Biochemist: Which surface does this nanobody cover? Its target is a winged helix-turn-helix domain-containing protein from a Nanoarchaeota archaeon.

The target sequence is: MIKHPELISFILRAKNRKRILSLLEKEYKLPAQLMKETGMYKSHVSRTLKELKDKRLIACKNPDDHTFRFYTLTKKGKVILKEVKEELV

The starting nanobody, numbered sequentially, is: QVQLQESGGGLVQPGGSLRLSCAASGRTSSRYLTSWFRQAPGKEREFVATASSNMRDIFYADSVQGRFTVSRDNAKNTVYLQMNSLKPEDTAVYYCAIYAFLSGSVLYTYWGQGTQVTVSS

Folding the sequences together gives this model.
Amino acid sequence: MIKHPELISFILRAKNRKRILSLLEKEYKLPAQLMKETGMYKSHVSRTLKELKDKRLIACKNPDDHTFRFYTLTKKGKVILKEVKEELV
Amino acid sequence: QVQLQESGGGLVQPGGSLRLSCAASGRTSSRYLTSWFRQAPGKEREFVATASSNMRDIFYADSVQGRFTVSRDNAKNTVYLQMNSLKPEDTAVYYCAIYAFLSGSVLYTYWGQGTQVTVSS
Repeated sequence: MIKHPELISFILRAKNRKRILSLLEKEYKLPAQLMKETGMYKSHVSRTLKELKDKRLIACKNPDDHTFRFYTLTKKGKVILKEVKEELV
Repeated sequence: QVQLQESGGGLVQPGGSLRLSCAASGRTSSRYLTSWFRQAPGKEREFVATASSNMRDIFYADSVQGRFTVSRDNAKNTVYLQMNSLKPEDTAVYYCAIYAFLSGSVLYTYWGQGTQVTVSS
């Protein structure tokens, strides 16, 4: 039985959610790096990061820096991403 | 236009230390990141460390945490990677990169040429 079926579905319903989680798996990234690597517009990256952060799948390591904001997976985000990869159809 | 030159690589025994340098020229922005990456033969390039130009934000890959330290000499516009307790698995070509906003919100990435680090018995 899937432990987090609604979170897995949330991620799989938008391919960019999985793409961003995967890019954050082993390194810290800025929104501008995510734009370049995904081809997404700034507003789409910002929205996706907010959605993932609201689910506590990612965190901003330095929220007070207005120029460089680093994002990374939380412990929860790492667990969920592993489950998403294991549930691929 | 920014040019990067890595130096300080070499051959060292396990447990030894090296200090890599990343010297930048042509740089005028005060807000940027310097990152270190490495690539072993036949493997994908992997993240090592990153630091903001004001050194307030410094992050390391788990594999090097506690062994590697980033520092900066502002007068020389140079970032250092101090590598202690080196292991054979640290053997790779090490690259520095700079991520900077030069014209508004456009992010520019500059890469160095790389410096070889070899850790062998």

Structural biologist: It covers a patch of helix and neighboring loops, with both aromatic and polar side chains. All structures and binding effects here are predicted rather than measured, and may be mistaken. The start has no reliable pose. Each candidate is built on, and compared with, the best design so far, called the reference.

Biochemist: What does D to S at position 57, in CDR2, do?

Structural biologist: It is superior by the score and becomes the reference. A pose emerges, with S57 hydrogen-bonding to target N62 and D65 and resting against target F70. Removing a negative charge beside D65 probably helps.

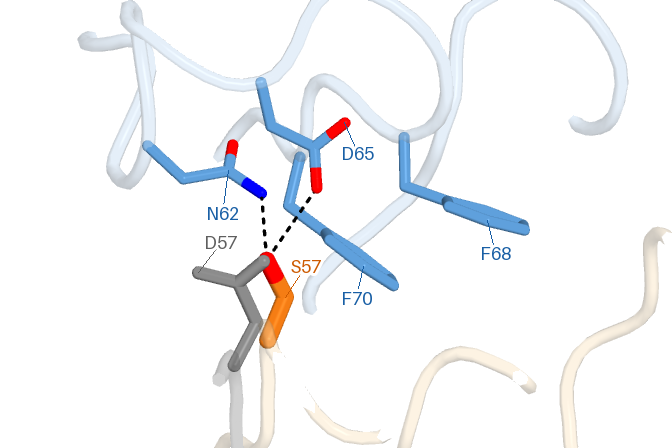
D to S at position 57, with the old side chain gray, the new one orange, and target N62, D65, F68 and F70 blue. Each close-up shows one of several predicted models, with close polar atoms joined by dashes; the text counts only contacts that most of the models share.

Biochemist: And S to A at position 52, in the same loop?

Structural biologist: That is much more likely to bind, by the model, and is kept. Both residues contact target F68, but alanine may suit the nonpolar ring better. Binder N54 also gains a hydrogen bond to target D65, while binder F101 leaves F68.

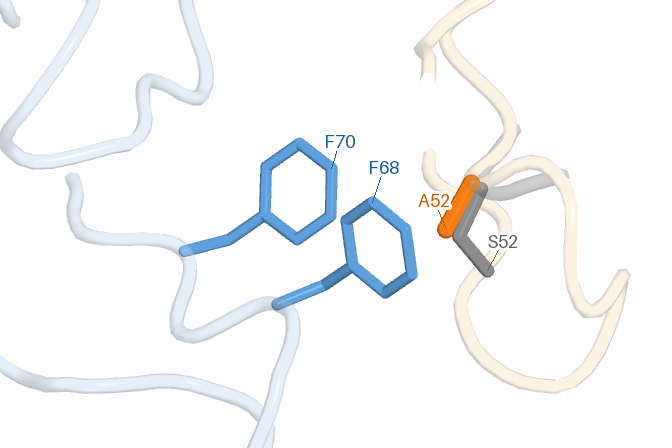
S to A at position 52, with target F68 and F70.

Biochemist: What about R to N at position 31, in CDR1, with S to D at position 53?

Structural biologist: The pair is computed to be unfavorable. Position 31 keeps target F68 but loses T67, and position 53 still only grazes F68. Binder L33 loses F68, and the N54 hydrogen bond disappears. Neither mutation can be blamed alone.

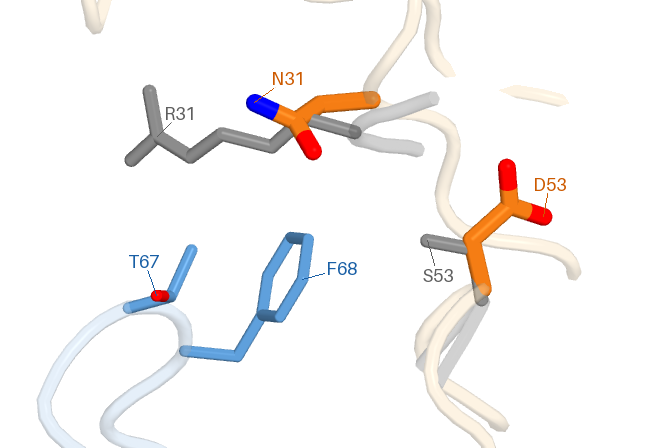
R to N at position 31 and S to D at position 53, with target T67 and F68.

Biochemist: S to L at position 53?

Structural biologist: It is far inferior by the score. Leucine, like serine, hardly reaches target F68. Binder F37 gains target E27, but N54 loses its hydrogen bond, suggesting a disturbed CDR2.

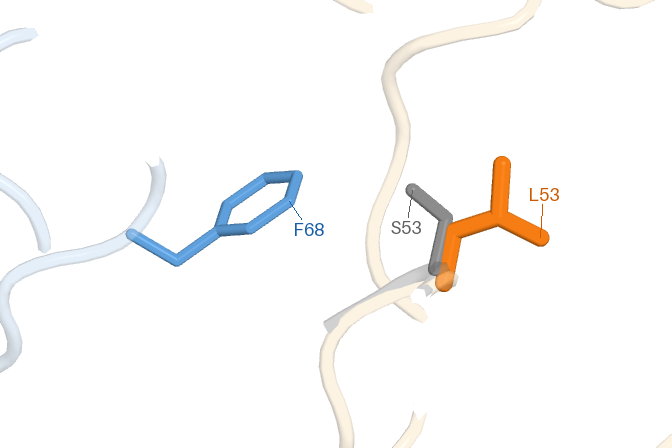
S to L at position 53, with target F68.

Biochemist: How does R to Y at position 31 fare?

Structural biologist: By the model, it is less likely to bind. Tyrosine keeps arginine's contacts with target T67 and F68 and adds a hydrogen bond to D65, so the contacts don't explain the decline.

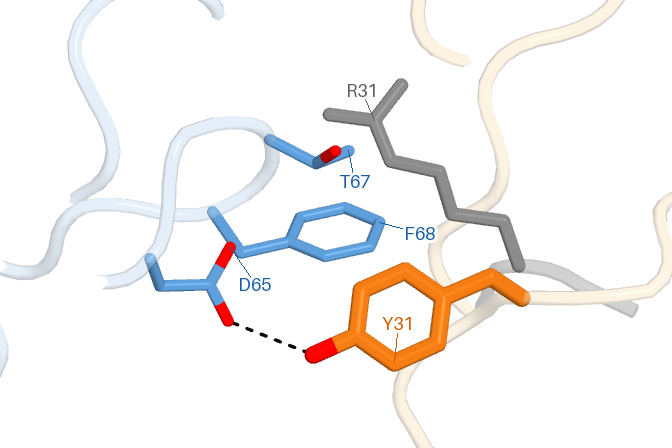
R to Y at position 31, with target D65, T67 and F68, the old binder overlaid on the new pose.

Biochemist: T to W at position 50, in CDR2?

Structural biologist: This is computed to be strongly unfavorable. Either residue meets target F70, but the pose moves, presumably to accommodate the bulk. Binder R31 and F101 gain contacts, while L33 loses target L30, A52 loses target F68, and N54 loses its hydrogen bond.

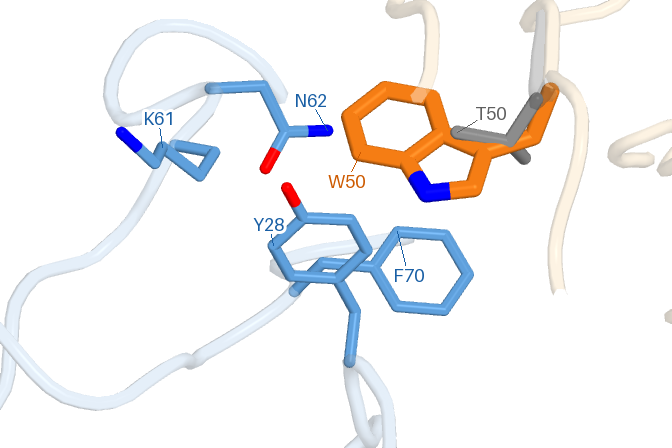
T to W at position 50, with target Y28, K61, N62 and F70, the old binder overlaid on the new pose.

Biochemist: And S to Q at position 57?

Structural biologist: The candidate is inferior by the score. Glutamine retains the hydrogen bonds to target N62 and D65, but its length may displace neighbors. Binder N54 loses its hydrogen bond, F59 loses target N62, and binder D62 loses a salt bridge to target K78.

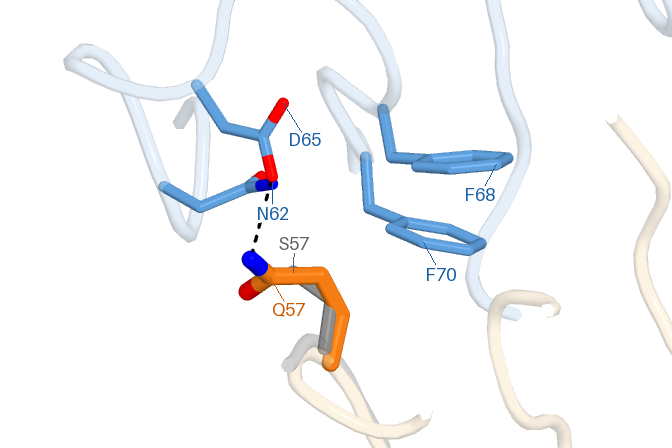
S to Q at position 57, with target N62, D65, F68 and F70.

Biochemist: What of N to V at position 54 with L to E at position 107, in CDR3?

Structural biologist: That candidate is much less likely to bind, by the model, and has no dependable pose. N54 contacts target D65 and F68 in the reference, and L107 contacts target Q33 and K36. Valine's side chain cannot hydrogen-bond and glutamate adds charge, so either could matter.

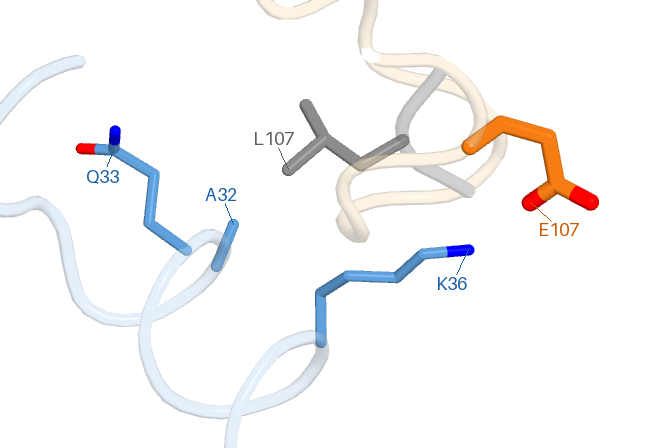
L to E at position 107, with target A32, Q33 and K36.

Biochemist: Y to Q at position 32, in CDR1, plus S to K at position 57?

Structural biologist: Together they are far inferior by the score, and the pose becomes uncertain. Binder Y32 only brushes target F68, whereas S57 makes two hydrogen bonds. Lysine may fit poorly there, though its effect isn't isolated.

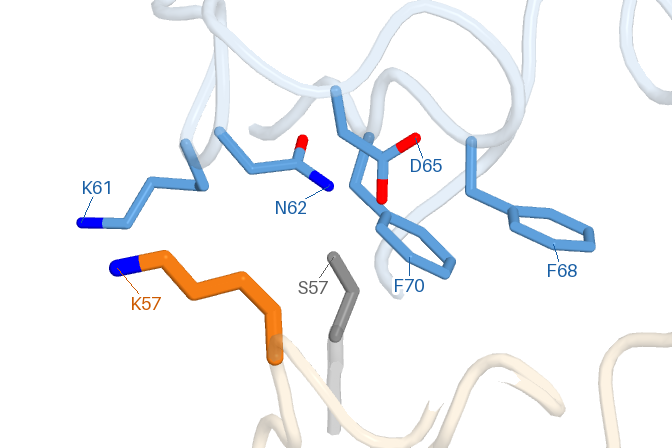
S to K at position 57, with target K61, N62, D65, F68 and F70.

Biochemist: L to V at position 33, also in CDR1?

Structural biologist: It is computed to be about neutral, so the reference stays. Valine gives up target Q33 but keeps L30, F68 and F70, apparently the more important contacts.

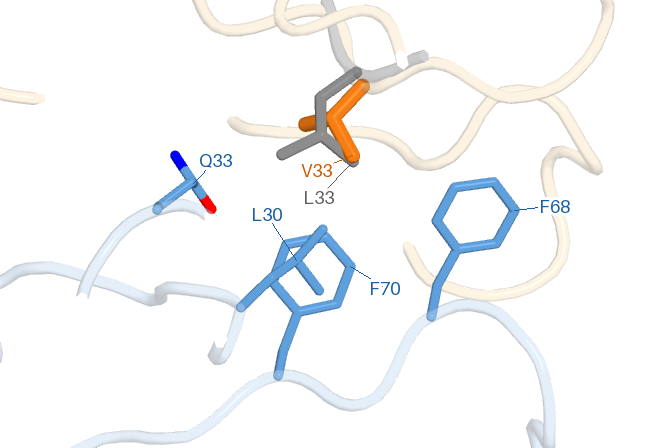
L to V at position 33, with target L30, Q33, F68 and F70.

Biochemist: How about A to G at position 52 with F to L at position 59, both in CDR2?

Structural biologist: The combination is computed to be very unfavorable. Glycine loses target F68 and merely skims D65, while leucine keeps target Y28, K61 and F70 but loses N62. CDR3 gains contacts, but others go, including the N54 hydrogen bond. Either smaller side chain might loosen the packing.

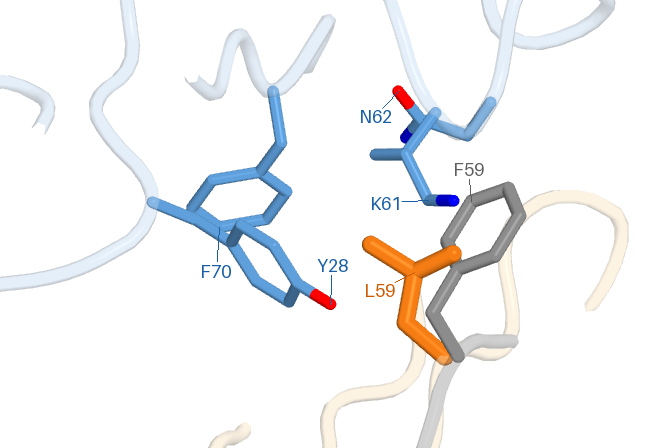
F to L at position 59, with target Y28, K61, N62 and F70, the old binder overlaid on the new pose.

Biochemist: N to F at position 54?

Structural biologist: By the score it is far inferior, with no trustworthy pose. Asparagine lies against target F68 while donating a hydrogen bond to D65. Phenylalanine cannot supply that bond, which plausibly explains the drop.

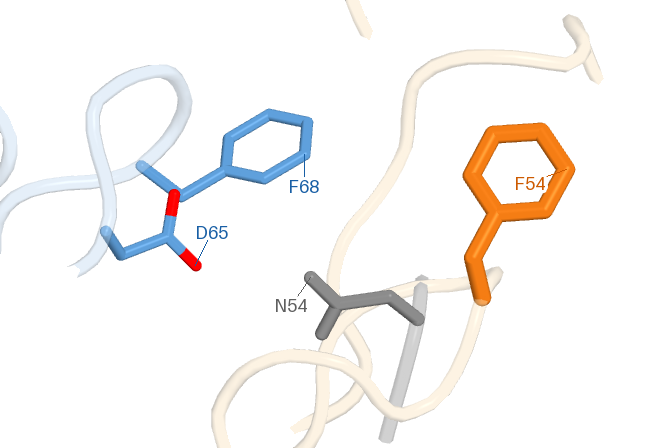
N to F at position 54, with target D65 and F68.

Biochemist: And A to W at position 52?

Structural biologist: Binding is much less likely, by the model, and no clear pose remains. Alanine's methyl sits against target F68, where there is probably no room for tryptophan.

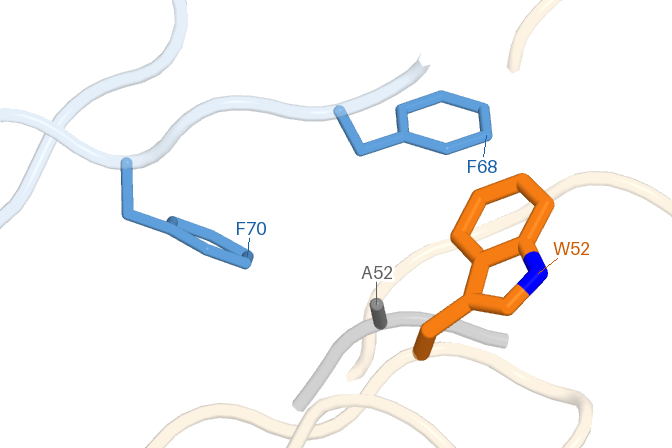
A to W at position 52, with target F68 and F70.

Biochemist: What happens with S to D at position 57?

Structural biologist: The reversal is computed to be strongly unfavorable. Aspartate still bonds to target N62, but serine's bond to D65 gives way to two nearby negative charges, which likely repel. Binder N54 loses both its target contacts, and the salt bridge to target K78 goes.

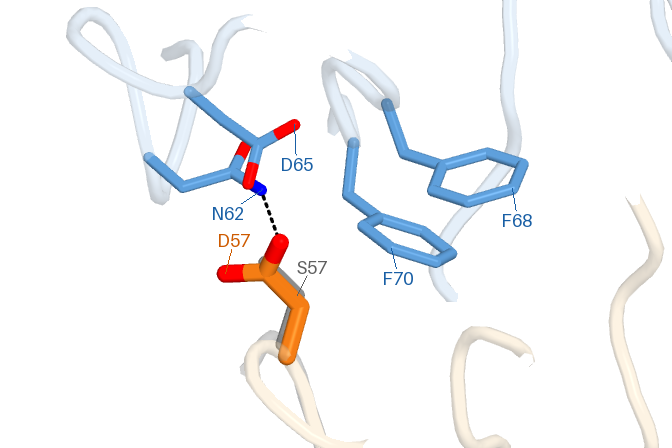
S to D at position 57, with target N62, D65, F68 and F70.

Biochemist: R to Y at position 31 together with F to Y at position 59?

Structural biologist: This pair is far inferior by the score. Y31 adds a hydrogen bond to target D65, and Y59 bonds to the backbone of target K61 but loses Y28. Despite gains elsewhere, binder A52 and N54 leave target F68, and N54's hydrogen bond breaks. The decline exceeds that of Y31 alone, suggesting Y59 adds a cost here.

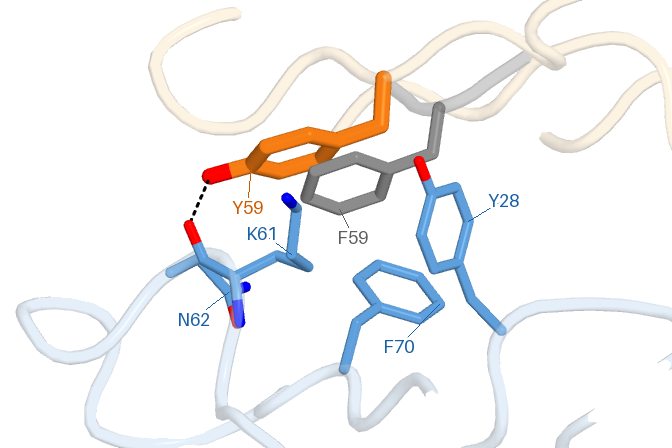
F to Y at position 59, with target Y28, K61, N62 and F70.

Biochemist: L to V at position 107?

Structural biologist: It is about as likely to bind, by the model, and isn't kept. Valine trades packing against target Q33 for A32 and K36, preserving the backbone hydrogen bond to K36.

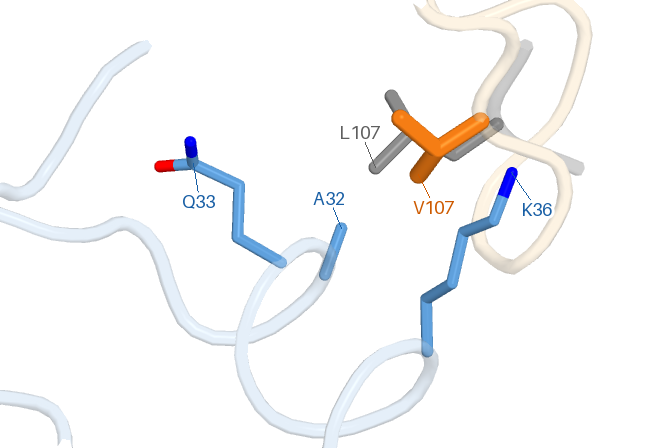
L to V at position 107, with target A32, Q33 and K36.

Biochemist: And F to L at position 101 with S to R at position 105, both in CDR3?

Structural biologist: They are computed to be favorable, giving a new reference. Position 101 moves from target L30 and A32 to F68. Position 105 stays peripheral, brushing target M35 and now A32. Leucine may improve packing around F68, but the credit can't be divided.

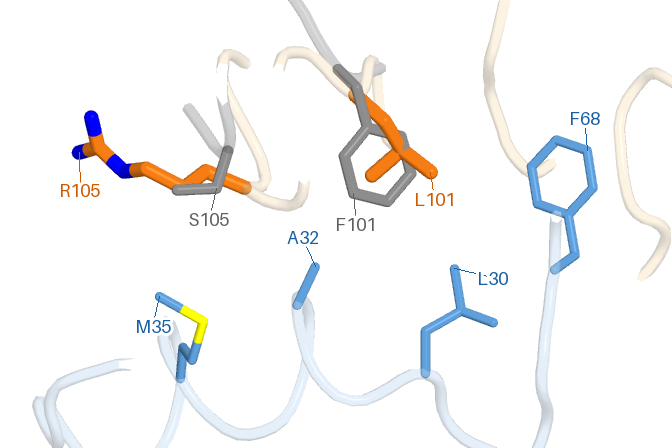
F to L at position 101 and S to R at position 105, with target L30, A32, M35 and F68.

Biochemist: S to K at position 53?

Structural biologist: By the model, it is far less likely to bind. Serine grazes target F68, whereas lysine finds no stable partner. Binder R31 loses F68, and N54 loses its hydrogen bond, as with the other replacements here. Serine may support the loop's shape.

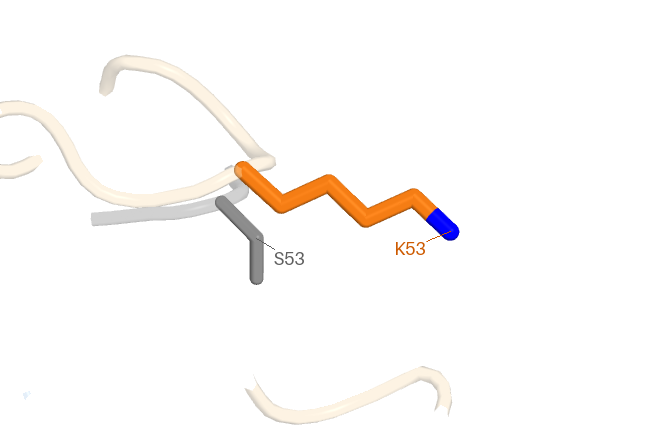
S to K at position 53, the old binder overlaid on the new pose, with no target residue near enough to draw.

Biochemist: L to W at position 33?

Structural biologist: It is far inferior by the score. Tryptophan keeps target F68 and F70 but loses L30 and Q33, and the binder repositions, probably through crowding. New contacts include a salt bridge from binder R45 to target E27, but R31 and A52 lose target F68, and the N54 hydrogen bond goes.

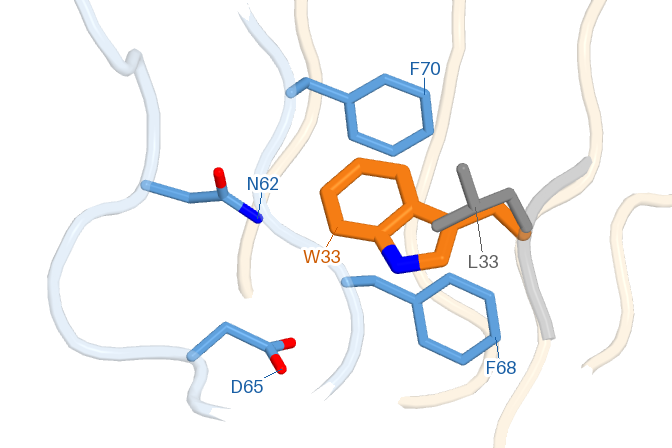
L to W at position 33, with target N62, D65, F68 and F70, the old binder overlaid on the new pose.

Biochemist: Which design is best overall?

Structural biologist: The one carrying S to A at position 52, D to S at position 57, F to L at position 101 and S to R at position 105. It is far superior to the start by the score, with a confidently predicted interface.

Its sequence is: QVQLQESGGGLVQPGGSLRLSCAASGRTSSRYLTSWFRQAPGKEREFVATAASNMRSIFYADSVQGRFTVSRDNAKNTVYLQMNSLKPEDTAVYYCAIYALLSGRVLYTYWGQGTQVTVSS

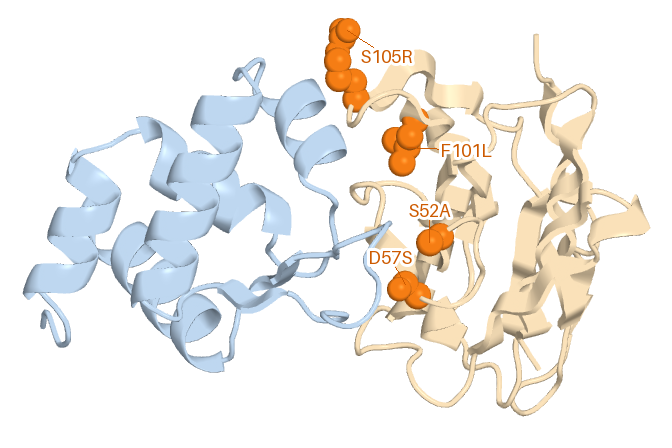
The final complex, with the target pale blue, the binder pale orange and the mutated side chains as orange spheres.

Biochemist: So what does this target want from a binder?

Structural biologist: The predictions favor compact packing around target F68 and F70, beside neutral hydrogen-bonding partners for target N62 and D65. On the binder, that means leucine or valine at 33, threonine at 50, alanine at 52, asparagine at 54 and serine at 57. Arginine at 31 and phenylalanine at 59 extend the interface, and serine is preferred at 53 despite little contact. In CDR3, L101 with R105 is favored, V106 lies against the target helix, and 107 accepts leucine or valine.

They disfavor tryptophan at 33, 50 or 52, larger residues at 53, acidic or long side chains at 57, and changes that cost binder N54 its hydrogen bond to target D65.